Engineer: The target is a chemotaxis phosphatase CheX-like domain-containing protein from Lachnospiraceae.

Its sequence is: MEDIRDILRIPGREVMAVTKILAGVDLEKIDSKQCRDSDIITVMIHTRGFFLANIRCEMNHDMYRQILSGMYGGGMPPEEERALYINEYMNVVCGRIVSKINTLTDSVSKLSVPEYFGENDPDYGRDEQAYHIMLVYRNGQGFVRFIIQFEFQQNGGDDV

The starting minibinder is: MREYTEEEDEEDKAELIRVLSLKRDEPGMKELLEKAFRYLYRQVEKVASESPEVRRLRRRMRRVARNGVGGASEEFLRRLIQESLQVLADE

Predicted structure:
């Protein structure tokens, strides 16, 4: 069993699992070439430690509504609370990713608080020359994209 | 099919991690990229999927391996490493 393959599979599996558990949405993996929408909701989070990453989550309005409605138990939360639900979604997805990577690699990485940008498009987390993973999923007309720009940091406590 | 000891796999993983940790301008980067390429080539060959992306990547990696990894530019090796990470993440 190859350790790097096990590490690299974690993000996709956790995205699919958490989205199902929290929102009841069944995600279908699709090729990244299909997603060029400009009107998207963006939330970001970063990590520090061995798994050093910037994680960007982008979704169209249909997926945004699917996730919010699923987490809220039907209908939509009040407008002023919607960022809180999206931040919680991001926190759970990325928290499970980091937790699984920490366990598999016997390492320590910590998750920041999420930053909700809404329809604003921040300029960072998009360096295509940095190593990254792009994971794209759909359900019906909804799509969600995770862009994980990452590196590994070797700390003094990493004695293998 | 290749057989690797647990110690050899840990060494190969450590080399890839070092490549993923280093800045682009580090001395000796080309040699590290070559080692990372050889490791990722073995991992990509194990992917069960026959998607067009996997087939295209394998074809390019096999060509580099046949022609000698040292002949490939640093930029081209970085591209193949990036595509390998994506293919493995999609598995």
């Amino acid at each position: 069993m190859e350790d790097i393959r096990d590490i690299l599979r974690i993000p996709g599996r956790e995205v699919m699992a958490v989205t199902k558990i929290l929102a009841g949405v069944d995600l279908e993996k699709i090729d990244s070439k299909q997603c060029r929408d400009s009107d998207i909701i963006t939330v970001m989070i970063h990590t520090r430690g061995f798994f050093l990453a910037n994680i960007r989550c982008e979704m169209n309005h249909d997926m945004y509504r699917q996730i919010l409605s699923g987490m809220y138990g039907g209908g939509m939360p009040p407008e002023e609370e919607r960022a809180l639900y999206i931040n919680e979604y991001m926190n759970v997805v990325c928290g499970r990713i980091v937790s699984k990577i920490n366990t598999l690699t016997d390492s320590v990485s910590k998750l920041s608080v999420p930053e909700y940008f809404g329809e604003n498009d921040p300029d960072y987390g998009r360096d295509e020359q940095a190593y990254h993973i792009m994971l794209v999923y759909r359900n019906g007309q909804g799509f969600v994209r995770f862009i994980i720009q990452f590196e590994f940091q070797q700390n003094g406590g990493d004695d293998v | 099919m290749r057989e690797y000891t647990e110690e050899e796999d840990e060494e190969d993983k450590a080399e890839l991690i070092r490549v993923l940790s280093l800045k682009r301008d580090e001395p000796g980067m080309k040699e590290l990229l070559e080692k990372a390429f050889r490791y990722l080539y073995r991992q990509v060959e194990k992917v069960a999927s026959e998607s067009p992306e996997v087939r295209r990547l394998r074809r390019r990696m096999r060509r580099v391996a046949r022609n000698g990894v040292g002949g490939a530019s640093e930029e081209f090796l970085r591209r193949l490493i990036q595509e390998s990470l994506q293919v493995l993440a999609d598995e």

Analyst: All structures and binding outcomes here are computed predictions, not measurements.

Engineer: Say what the binder edit I17Y does to the interaction with the target.

Analyst: It greatly tightens the predicted interaction and is carried forward. In helix 1, isoleucine rests against the target's F152 and Q154. Tyrosine keeps F152, reaches M1, I4 and I7, and hydrogen-bonds to the E2 backbone. Its large ring and polar tip seem suited to bridging F152 and the target's N-terminus.

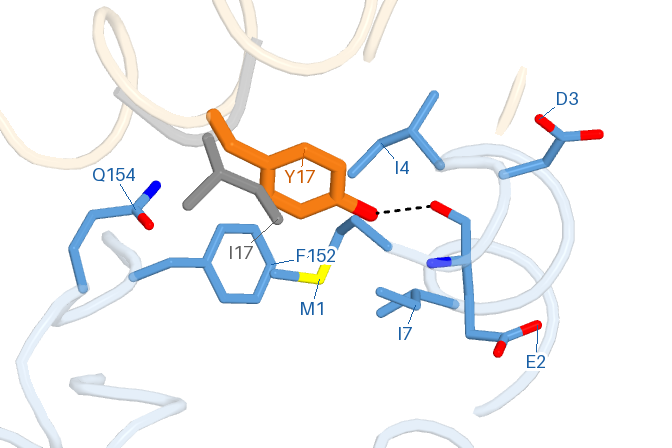
I17Y, with the old side chain gray, the new one orange and target residues, including M1, E2, I4, I7 and F152, blue. In every panel, a dashed line is a polar contact in that particular model; the text counts only contacts that most of the models share.

Engineer: Could adding L22G cost the binder some of its grip?

Analyst: No, the modelled grip tightens, so L22G stays. This loop leucine has no stable target contact, and glycine only grazes the target's E151. Binder R24 gains a salt bridge to target D127, although binder Y39 and R78 lose contacts. Glycine's flexibility may let the loop settle more comfortably.

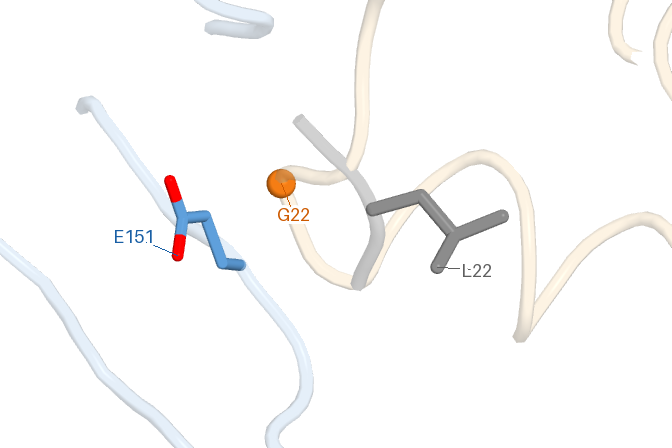
L22G beside the target's E151.

Engineer: Does D90E compromise binding relative to the best design so far, I17Y+L22G?

Analyst: No, predicted binding is about equal, and D90 remains. Both acids, in helix 4, hydrogen-bond through their backbone to target K29. The longer glutamate gives up the salt bridge and packing with K29 but hydrogen-bonds to target S32, apparently an even trade.

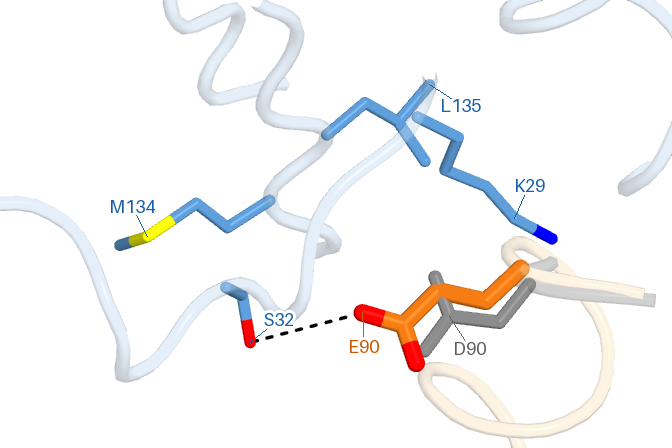
D90E with the target's K29, S32, M134 and L135.

Engineer: What does Y39M do to the interaction?

Analyst: It loosens the predicted interaction. Tyrosine in helix 2 hydrogen-bonds to target D3, whereas methionine has no hydroxyl to offer and finds no lasting partner. Binder Y17 also loses target I4, and the salt bridge from binder R24 disappears.

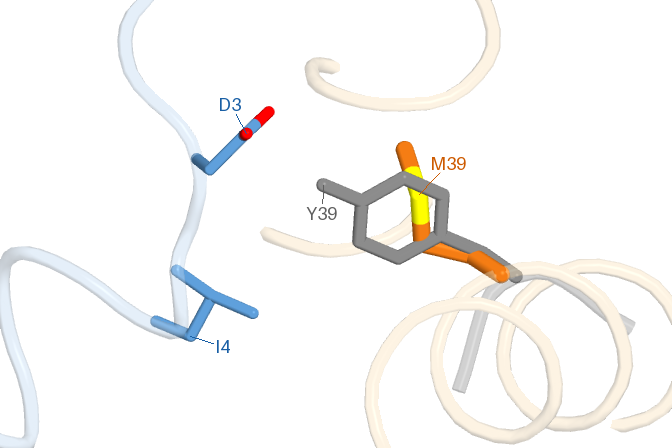
Y39M near the target's D3 and I4.

Engineer: Could Y39I cost the binder some grip?

Analyst: Yes, the computed grip loosens, so Y39 stays. Isoleucine also forfeits the bond to target D3 and makes no stable contact of its own. Together, these steps suggest that hydrophobicity alone cannot replace tyrosine's reach and hydrogen bonding.

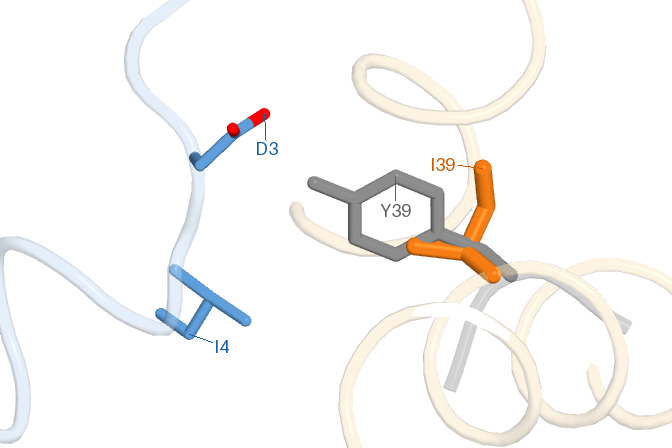
Y39I near the target's D3 and I4.

Engineer: Does R78M compromise binding relative to the best design so far?

Analyst: No, it is predicted to match it, and R78 remains. Either side chain only brushes target Y131 from helix 4, so the positive charge seems to matter little here.

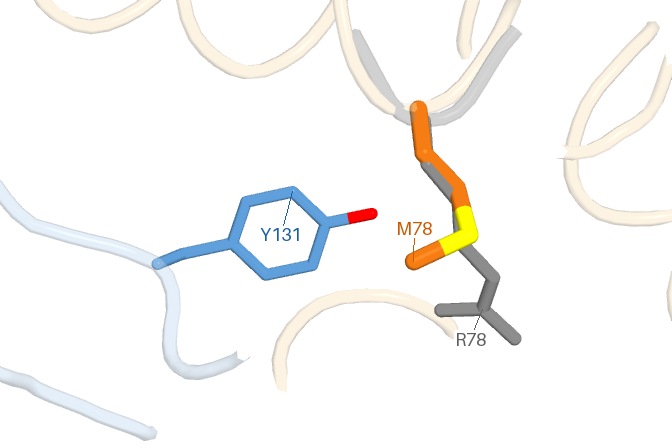
R78M beside the target's Y131.

Engineer: Say what E15A+E75D does to the interaction.

Analyst: It tightens the modelled interaction, and both edits join the best design so far. Neither position 15 in helix 1 nor 75 in helix 4 holds a target contact, before or after. Elsewhere, binder R24 gains a hydrogen bond to target Q129, and binder Y39 regains packing against target I4 and a bond to its backbone. The effect looks indirect, and neither edit can be credited alone.

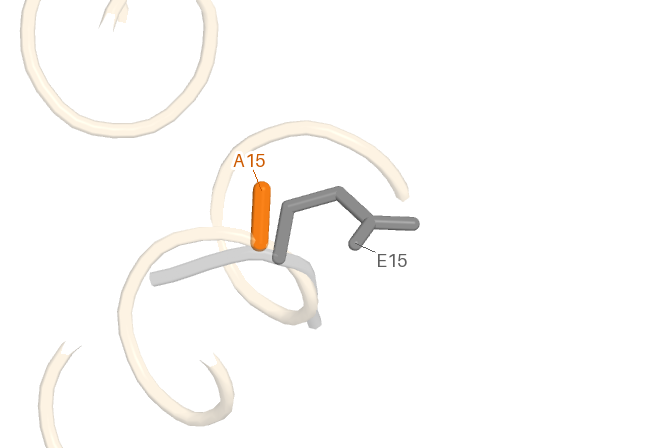
E15A, with no target residue close enough to be drawn.

Engineer: Could L20Y cost this design some of its grip?

Analyst: Yes, the predicted grip loosens sharply. Leucine in helix 1 lies against target Y131 and F152, and its backbone hydrogen-bonds to that of F152. Tyrosine adds target F150 and E151 but loses the backbone bond, while binder K13 loses its hold on target M1 and D3. The larger ring probably displaces the helix, so touching more residues brings no benefit.

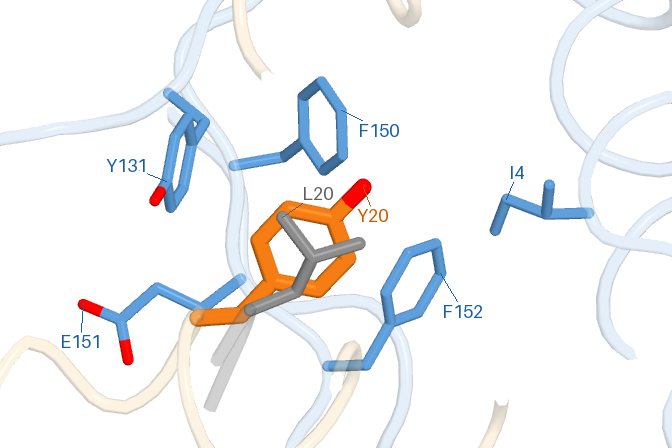
L20Y among the target's I4, Y131, F150, E151 and F152.

Engineer: Does Y17Q compromise binding?

Analyst: Yes, predicted binding falls below the best design so far. Glutamine touches target M1 and Q154 and bonds to the M1 backbone, but gives up tyrosine's contacts with I4, I7 and F152 and its bond to E2. A flexible amide seems a poor substitute for a ring on this hydrophobic patch.

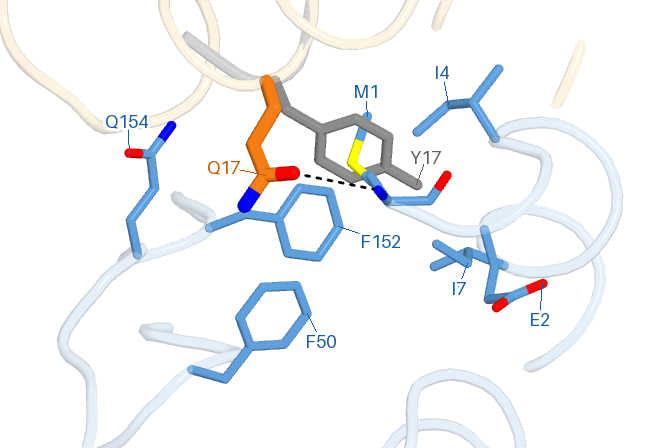
Y17Q with target residues including M1, E2, I4, I7, F152 and Q154.

Engineer: What does V19Y+Q43H do to the interaction?

Analyst: It loosens the computed interaction. In helix 1, tyrosine keeps valine's packing against target Y131 and adds a hydrogen bond to it through the binder backbone. In helix 2, histidine bonds to target D3, which glutamine only skims. However, binder R24, Y39 and R78 lose hydrogen bonds. Those losses may outweigh the gains, but this step cannot show which edit is responsible.

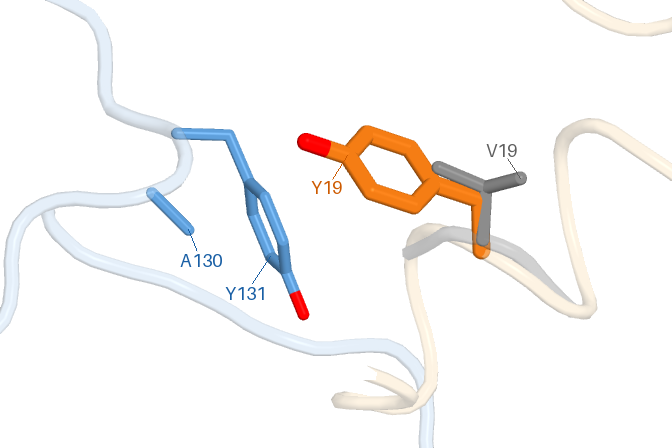
V19Y beside the target's A130 and Y131.

Engineer: Could Q86L weaken the binder's grip?

Analyst: No, the expected grip stays about as before, and Q86 is retained. Glutamine in helix 4 lies against target M134 and hydrogen-bonds to its backbone. Leucine loses that bond but spreads along the target strand from H132 to M134, and the broader packing plausibly compensates.

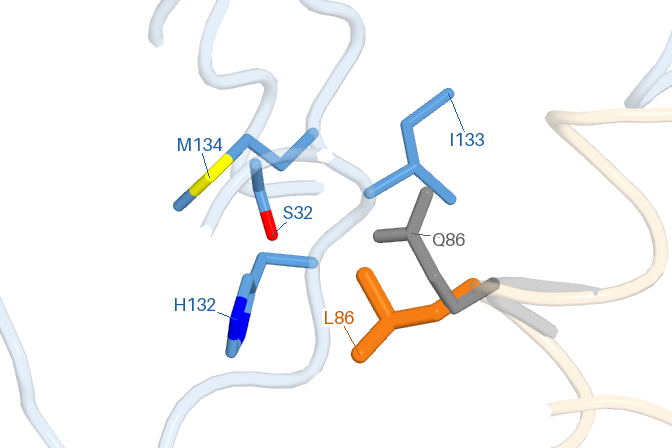
Q86L with the target's S32, H132, I133 and M134.

Engineer: Does L85Y compromise binding relative to the best design so far?

Analyst: Yes, predicted binding is far weaker. Leucine in helix 4 sits against target L8 and Y131. Tyrosine keeps both and reaches target F150, but binder R24 and Q82 lose hydrogen bonds to target Q129 and H132, respectively. This largely hydrophobic site probably accommodates the extra bulk or the hydroxyl poorly.

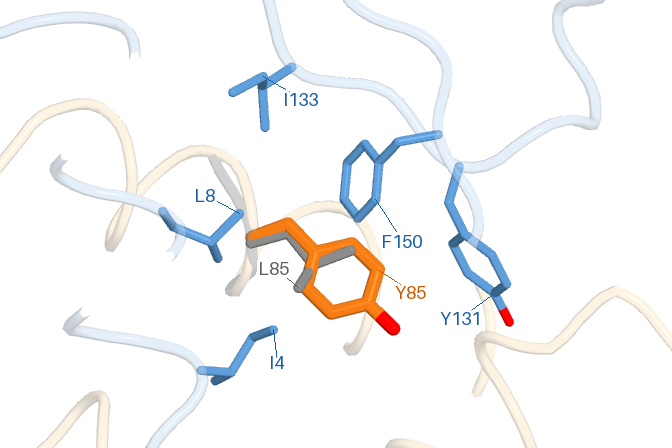
L85Y among the target's I4, L8, Y131, I133 and F150.

Engineer: Say what R24Q+I81W does to the interaction.

Analyst: It loosens the modelled interaction. The loop arginine hydrogen-bonds to the backbone and side chain of target Q129, while the shorter glutamine holds no contact. In helix 4, tryptophan leans on target Y131 just as isoleucine does. Losing arginine's reach is a plausible cause, though tryptophan's bulk could also contribute.

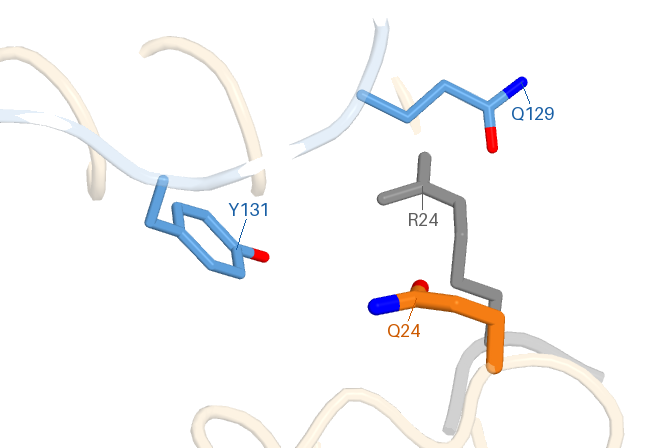
R24Q near the target's Q129 and Y131.

Engineer: Could Q86F cost the binder some grip?

Analyst: No, the predicted grip holds, and the best design so far is unchanged. Phenylalanine exchanges glutamine's contacts with target M134 for packing against H132 and I133. Like leucine, it suggests that this position can use either polar or nonpolar contact with the strand.

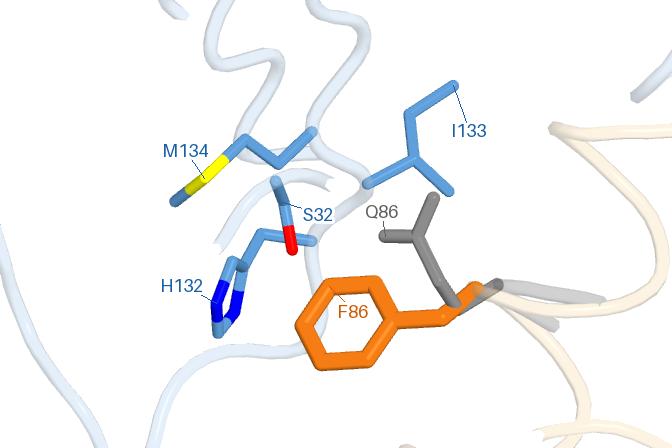
Q86F with the target's S32, H132, I133 and M134.

Engineer: Does A89W compromise binding?

Analyst: Yes, computed binding drops steeply. Alanine in helix 4 tucks against target I133. Tryptophan also touches target L8, K29, M134, L135 and Y137 and bonds to the M134 backbone. Yet binder K13 loses its salt bridge, and binder R24 and Y39 lose hydrogen bonds. The ring may act as a wedge, gaining local contact while disturbing the wider fit.

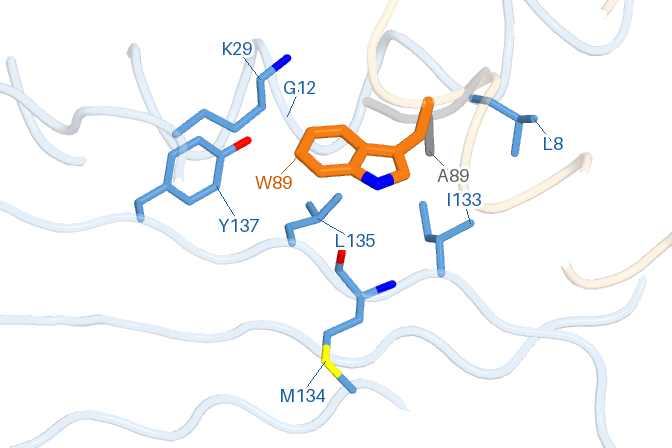
A89W among target residues including L8, K29, I133, M134, L135 and Y137.

Engineer: What does A89M+E91Y do to the interaction?

Analyst: It loosens the predicted interaction. Methionine reaches beyond target I133 to L8 and L135. At the binder's C-terminus, tyrosine gives up glutamate's salt bridge to target R5 and only grazes R9 and K29. Crowding at 89, lost charge pairing at 91 or both could explain it.

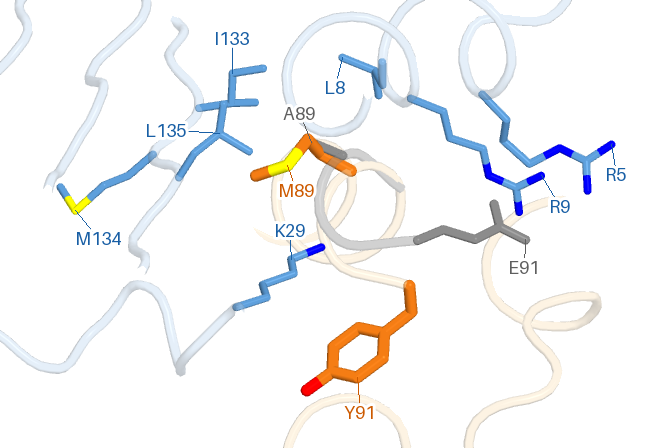
A89M+E91Y with target residues including R5, L8, R9, K29, I133 and L135.

Engineer: Which design is best overall?

Analyst: The one carrying E15A+I17Y+L22G+E75D, which has a confidently modelled interface and is predicted to bind far better than the start.

Its sequence is: MREYTEEEDEEDKAALYRVLSGKRDEPGMKELLEKAFRYLYRQVEKVASESPEVRRLRRRMRRVARNGVGGASEDFLRRLIQESLQVLADE

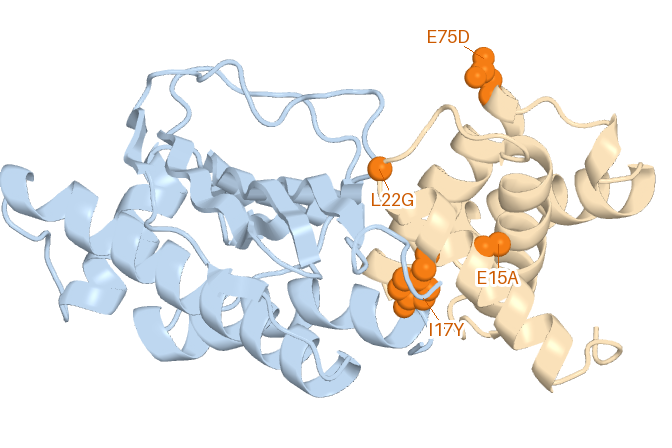
The whole final complex, with the target pale blue, the binder pale orange and side chains that differ from the start as orange spheres.

Engineer: What does this target want from a binder?

Analyst: The predictions favor closely fitted hydrophobic packing from helices 1 and 4. On the binder, that means tyrosine at 17 to span the target's N-terminus and F152, leucines at 20 and 85 around target Y131, and a small alanine at 89 against target I133. Around that core, they favor a hydrogen-bonding tyrosine at 39 facing target D3, and glycine at loop position 22.

Binder R24 and E91, which pair with target Q129 and R5, look worth keeping, though the evidence comes from combined edits. Likewise, binder A15 and D75 are supported only as a pair. Positions 78, 86 and 90 tolerate the substitutions tried.

The predictions argue against replacing the tyrosines at 17 and 39, and most strongly against bulky aromatics at 20, 85 and 89, where added local contact comes with lost polar bonds elsewhere.